The site on this target, a DUF2240 family protein from Methanococcoides, posed a problem of mixed chemistry. A binder had to cover a largely helical surface of aliphatic and aromatic side chains while also accommodating a histidine and several carboxylates, which are costly to bury without a partner.

Target sequence: MMDELSLVVVSPFKKSATSSLSIKDFEFSLSFDLKWMSPAQASKVRDQAIMSSLLKIDGGMLVLNMDADAIDVPAGFKPSADLFREKGNIEKIMDLLVTNGGISKKEVVSRINVKQDSLSGLVDAEVAAVLVAHEMGCDAGDLFDEIYQRVSGISD

Starting minibinder: SRAAREWFLRPMPRVLSLVRTALIRRVERAVREGEPNAGEIAELAQRVFANVVREQEEIGDRL

Structure prediction before any mutation:
């Protein structure tokens, strides 16, 4: 996905031989010109690119913040559906454990798996991850409430 | 009811309430779906929760 986002983002600028595009032109390029995605998806790509520092906003323009010449877009490249997947609660809590807990993502996965096993597989990974976070002193914040509401749902 | 469940869970740390609720839901599913080992799942869930409570108290004692 990382390299994929860079390829997607750089493509409109390389096609137009420019380092600056209006928001409208950037999104139009991804949706109607390249036909890679819907306009709504193009807006999400714009936001993700800004958050990832691949683009900057300057005076209402999107300015490329990477070396386009260092990036070769393969012939026939097309973004995968994974580009548009929203982060689920499990991914959010794992990221929180990496950031606030100071351990690798591999170690986070390991601790969650061990915790699920110690609970005899009776709870899912989200619940196990909350327990791991609590034991590490990491506040799950709003994620706790979201997971608790899902688990407490009566309509299952 | 939700109000009764919230009252019943008040003296318990939030994380323990989550785990207990998840275990109850697992047992409810086993009964609802007619799993042949639903009784064993219920007994296991009780032991698992007791272990979680003990482990959390031990962690608190070490802090």

All structures and outcomes here came from computation, and none was measured in an experiment. Each step was built on, and compared with, the best design so far, called the reference. The binder has 63 residues, so any residue numbered above 100 is the target's.

At the start, the binder's first helix laid L18 among V127, V130, F144, I147, Y148 and V151, with V15 against L131 and H134. Its second helix ran from L119 and L122 to E135.

## Step 1: V19R, A22W, Q56H

Together, V19R, A22W and Q56H were predicted to impair binding severely. The model could not place this variant with confidence, so its contacts are unknown. Tryptophan may have been too large for the space A22 occupied against V123 and V127, and arginine brought a charge near V127 and L131. Q56, which had hydrogen-bonded to H134 and E135, changed too, so the cause remained open.

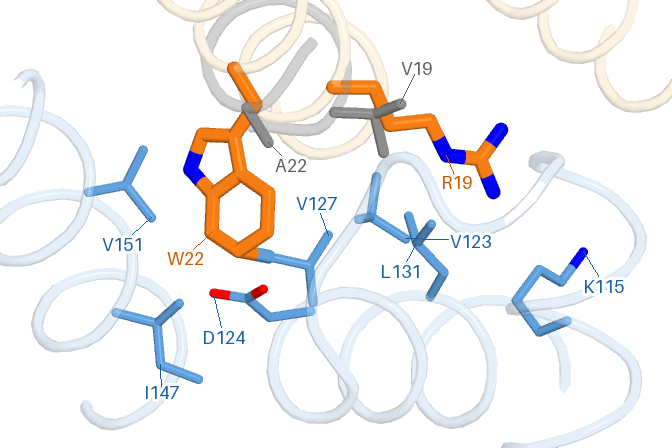
A22W and V19R near target V123, V127 and L131, with old side chains in gray, new ones in orange and target residues in blue. These views use one predicted model apiece and draw its polar contacts as dashes; the discussion ignores those that don't recur across predictions.

## Step 2: V19P, L44P, A45I

With V19P, L44P and A45I, the design was far less likely to bind, by the model. No reliable pose emerged. L44 had rested on S120 and L122, while V19 and A45 only grazed the target. Proline lacks the amide hydrogen that a helix needs, so placing one in each helix plausibly disrupted the scaffold.

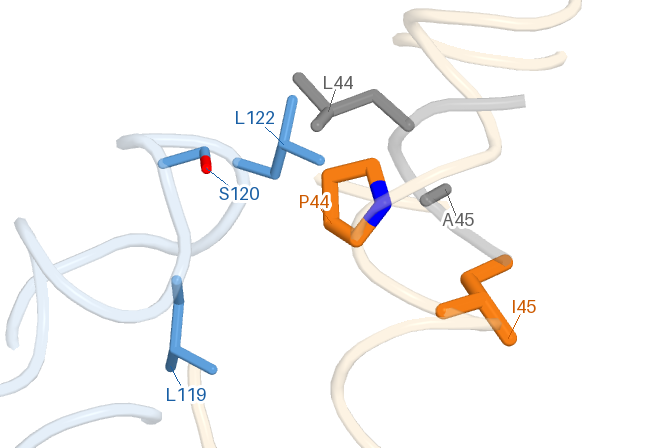
L44P and A45I near target L119, S120 and L122, with the variant superimposed on the earlier design's pose.

## Step 3: E55Q

E55Q left predicted binding essentially unchanged. In the second helix, E55 had sat close to the like-charged E135, and the neutral glutamine merely brushed K115. Removing the apparent repulsion bought nothing, so it was probably mild. The starting design remained the reference.

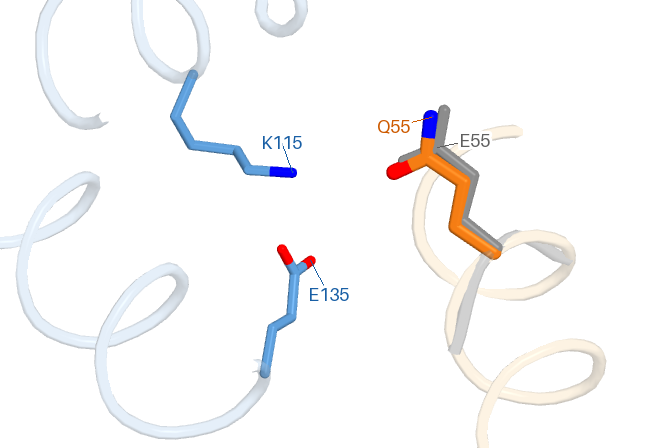
E55Q with target K115 and E135.

## Step 4: V15L

V15L was predicted to improve binding. Leucine kept valine's contacts with L131 and H134 and extended to V130. Earlier in the same helix, W7 settled against G137, and F8 gained both packing and a backbone hydrogen bond with H134, although T21 left Y148. The benefit may have come from fuller nonpolar packing, better seating of this end of the helix, or both. This variant became the reference.

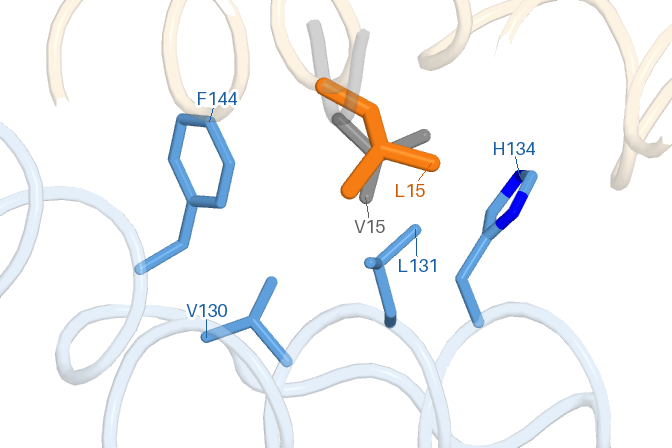
V15L with target V130, L131, H134 and F144.

## Step 5: L23Y, R26Y, I59E

The model made binding much less likely after L23Y, R26Y and I59E. Both tyrosines kept the earlier partners, L122 and V123 for position 23 and L122 for position 26. Glutamate at 59, however, lost isoleucine's contact with E135, and the newly gained W7 and F8 contacts disappeared. Repulsion between the glutamates is a reasonable suspect, though it was not tested separately.

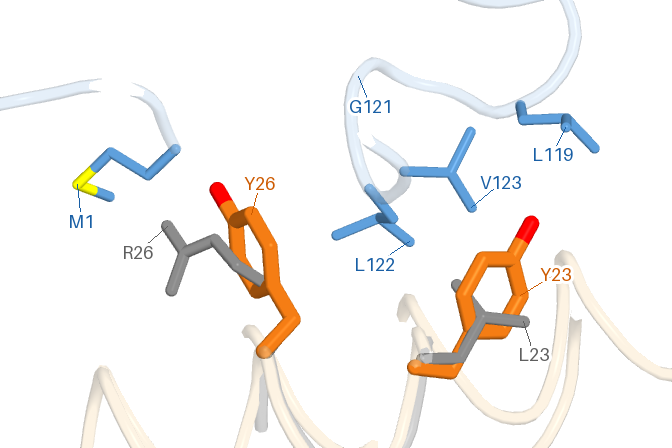
L23Y and R26Y near target L119, L122 and V123.

## Step 6: N37D

By the model, N37D made binding neither more nor less likely. This binder loop position had no lasting contact with the target as either asparagine or aspartate, so the added charge had no evident partner. It was not kept.

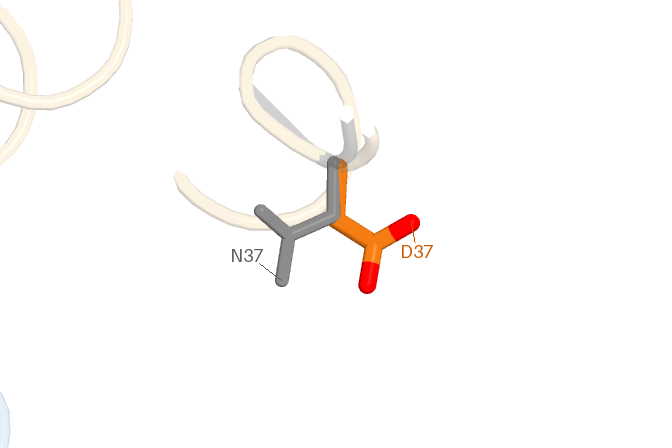
N37D, with no target residue near enough to be drawn.

## Step 7: P11L, L15V, I59R

Combining P11L, L15V and I59R improved predicted binding. Arginine preserved the packing against E135 and added a salt bridge to it. L11 touched H134 more lightly than proline had, and the restored V15 gave up V130. Elsewhere, T21 regained Y148 and Q56 packed against L131.

Pairing the target's carboxylate is an attractive explanation, but replacing a proline may also have steadied the first helix, and the effects could not be separated. All three substitutions went into the new reference.

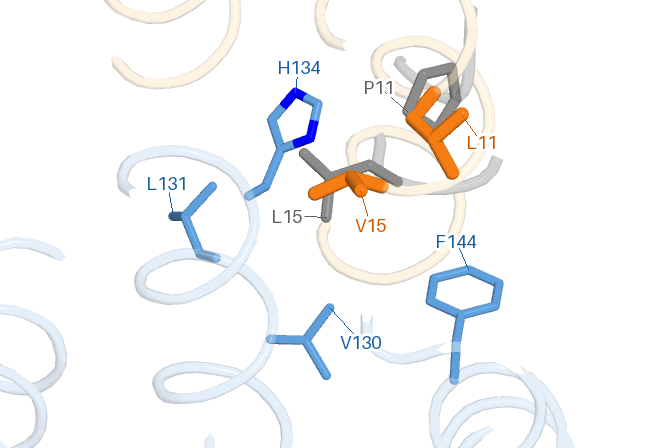
L15V and P11L near target V130, L131, H134 and F144.

## Step 8: F8N

F8N was predicted to impair binding. Phenylalanine had packed against H134 while its backbone hydrogen-bonded to that residue. Asparagine offered a hydrogen bond but no comparable packing, and Q56 lost contact with L131. A small polar group was apparently a poor exchange for a ring beside the histidine.

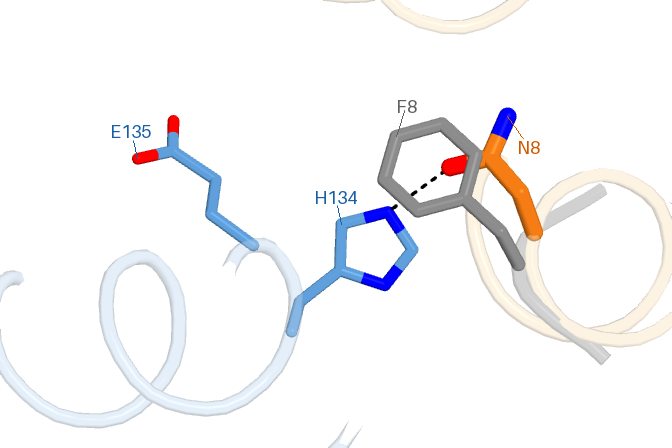
F8N with target H134 and E135.

## Step 9: L23F

Predicted binding held about level with L23F. The ring kept leucine's contacts with L122 and V123 and reached L119, while the binder's V48 picked up L122. This patch seemed to have room for a larger hydrophobic residue without rewarding it, and L23 stayed.

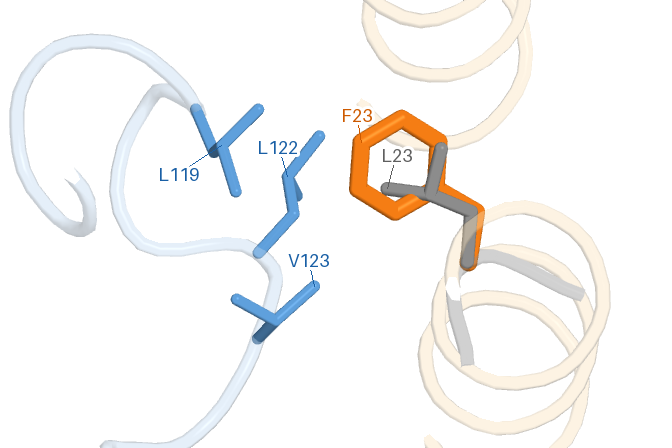
L23F with target L119, L122 and V123.

## Step 10: R14M, L18F, L23G

A variant carrying R14M, L18F and L23G was far less likely to bind, by the model. Methionine stayed on F144 but could not form arginine's salt bridge with D145. F18 remained in the hydrophobic patch but lost V151, and glycine, with no side chain, gave up L122 and V123. A22 also parted from V127, and L44 from L122. Poorer packing and a helix loosened by glycine could both have contributed.

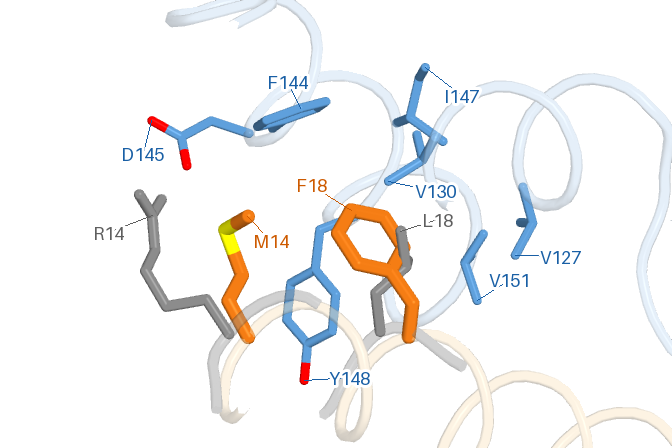
L18F and R14M near target V127, V130, F144, D145, I147, Y148 and V151.

## Step 11: L18Y, A22L, R25L

L18Y, A22L and R25L brought a steep drop in predicted binding. Tyrosine retained only F144 and Y148, losing the aliphatic residues that had surrounded leucine. L22 traded V123 for V151, and L25 could not replace arginine's hydrogen bond to the S152 backbone. With V15 also leaving L131 and S17 losing its hydrogen bond to Y148, the pattern suggested that added bulk at 18 and 22 had displaced the helix.

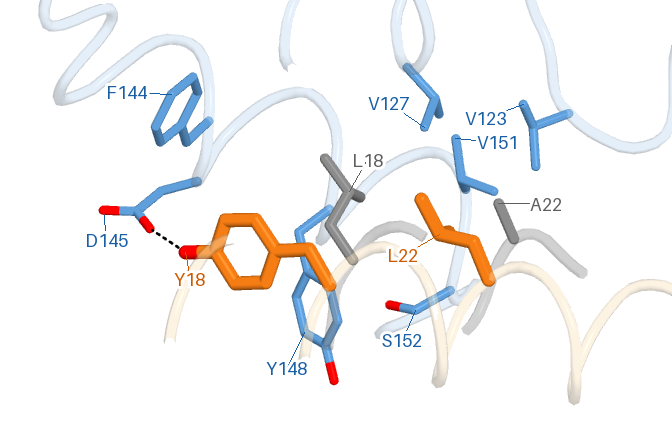
L18Y and A22L near target V123, V127, F144, Y148 and V151.

## Step 12: L11Y, Q56E, R59A

Taken together, L11Y, Q56E and R59A had little effect on predicted binding. Y11, like leucine, only skimmed H134. Alanine abandoned the salt bridge with E135, and E56 sat near that like charge, but it hydrogen-bonded to H134 and kept L131. The binder's M12 also met H134, and R14 switched from D145 to D139. These contacts may have offset the losses; either way, the R59 salt bridge was dispensable in this combination. The reference stood.

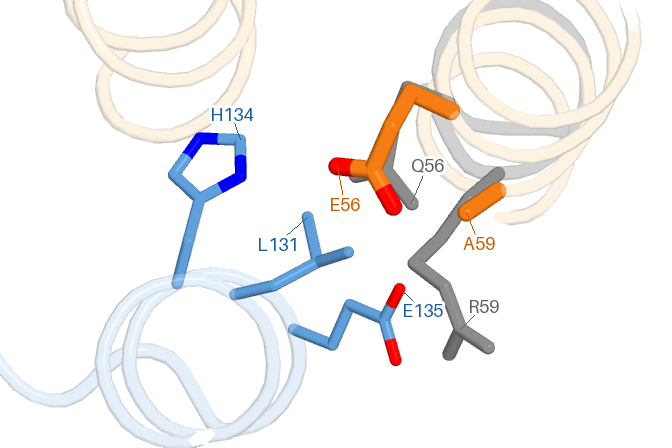
Q56E and R59A with target L131, H134 and E135.

## Step 13: V15I, S17L, R25E

The design with V15I, S17L and R25E was about as likely to bind as the reference, by the model. Isoleucine kept H134 and exchanged L131 for F144. L17 replaced serine's hydrogen bond to Y148 with packing, and E25 lost the hold on S152. Neither hydrogen bond appeared essential, although compensation among the substitutions was possible. None was carried forward.

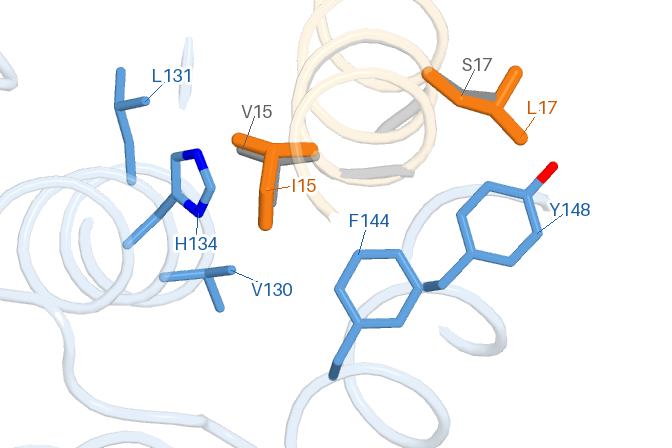
V15I and S17L near target L131, H134, F144 and Y148.

## Step 14: R14I

R14I neither improved nor impaired predicted binding appreciably. Isoleucine still lay against F144, but the salt bridge to D145 was gone. That ion pair seemed to add little, which makes its loss an unlikely explanation for step 10. The reference kept R14.

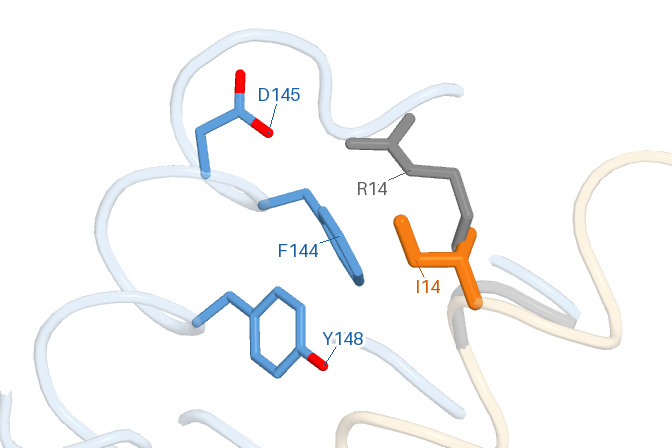
R14I with target F144, D145 and Y148.

## Step 15: F8M

F8M was predicted to impair binding sharply. Methionine packed against H134 and E135, but the backbone hydrogen bond to H134 vanished. Alongside F8N, this suggested that a flat, rigid ring suited the histidine better than either a polar or a flexible nonpolar side chain. The contacts do not explain why methionine fared worse than asparagine.

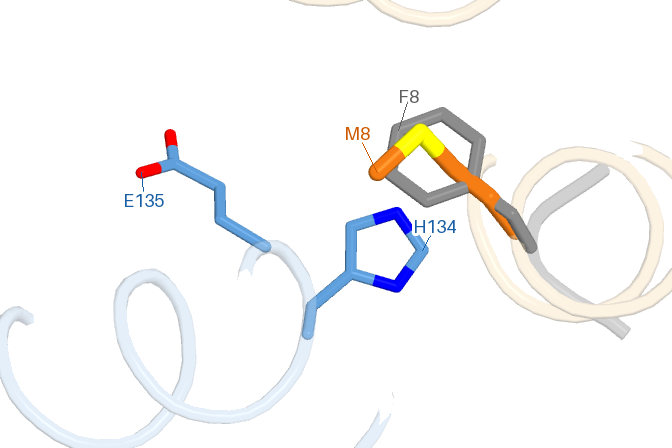
F8M with target H134 and E135.

## Step 16: A22L, A45M, V48L

After A22L, A45M and V48L, binding was much less likely, by the model. L22 added V151 to alanine's partners, V123 and V127, while M45 made no stable contact and L48 stayed on L119. Along the first helix, however, V15 lost L131, L18 lost V130 and T21 lost Y148. Leucine at 22 may have wedged the helix away. Every variant with a larger residue there fared badly, though each carried other substitutions.

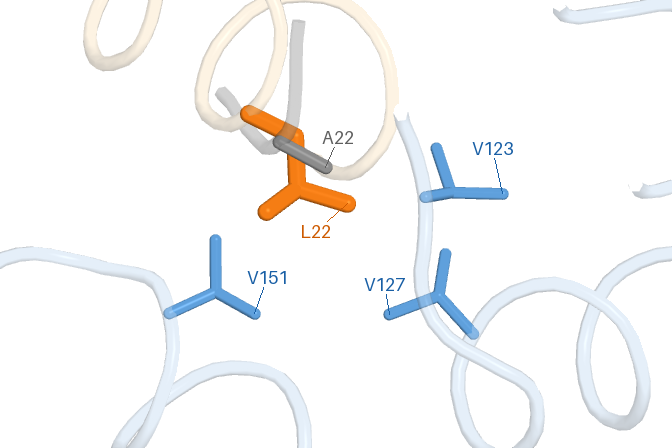
A22L with target V123, V127 and V151.

## Step 17: W7R

With W7R, predicted binding stayed much the same. Tryptophan had covered H134 and the loop of G137, C138 and D139, whereas arginine hardly reached G137. R14 moved its salt bridge from D145 to D139. F8 also lost its backbone hydrogen bond, so losing that bond alone probably did not account for the F8 results. The substitution was not adopted.

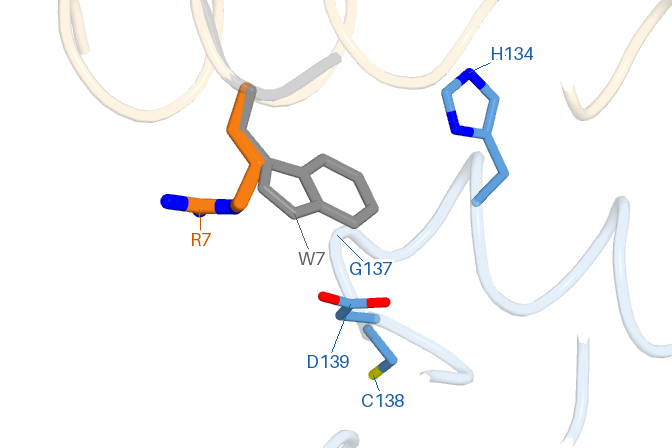
W7R with target H134, G137, C138 and D139.

## Step 18: R26F

R26F made no clear difference to predicted binding. Phenylalanine lay against L122 as arginine had, and V48 gained contact with that leucine too. Either an arginine's aliphatic stem or a ring seemed adequate here, and R26 stayed. Since L23F was also tolerated, suspicion in step 5 leaned toward I59E, although the tyrosines themselves were never tested alone.

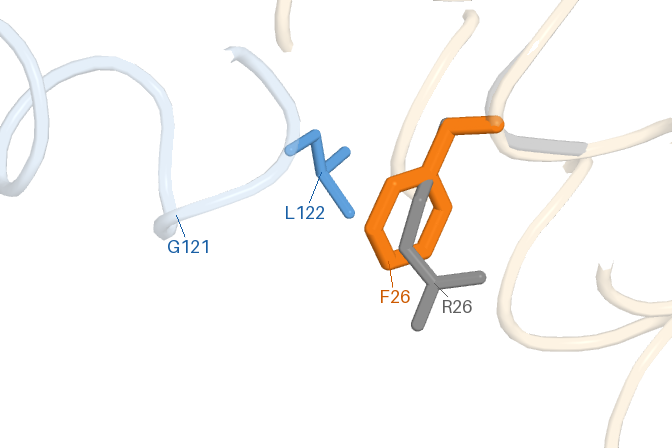
R26F with target G121 and L122.

## What the target wants

The best design was the one from step 7. It differed from the start only by P11L and I59R, since V15L had been reversed, and it was predicted to bind far better, with a confidently modelled interface.

Final sequence: SRAAREWFLRLMPRVLSLVRTALIRRVERAVREGEPNAGEIAELAQRVFANVVREQEERGDRL

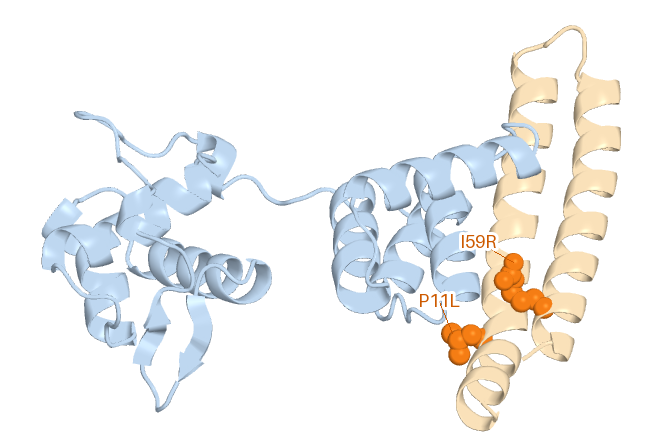
The whole final complex, with the target in pale blue, the binder in pale orange and the side chains changed from the start as orange spheres.

The predictions favored a closely fitted hydrophobic core on the binder's first helix: leucine at 18 in the patch spanning V127, V130, F144, I147, Y148 and V151, alanine at 22 against V123 and V127, and a medium aliphatic residue at 15 beside H134. Phenylalanine at 8, against H134, was the preference best supported by single substitutions. L23, L44 and V48 covered the region from L119 to V123.

Near E135, the model favored Q56 and R59, in a design that also had leucine in place of P11, though the salt bridge was not indispensable. Positions 7, 14, 23, 26, 37 and 55 each tolerated a single substitution without gain, so extra contacts or tidier charges were not automatically rewarded.

The predictions argued against replacing the F8 ring with asparagine or methionine. On the weaker evidence of combined substitutions, they also argued against aromatic residues at 18, bulk at 22, glutamate at 59, and new prolines or glycines within the helices.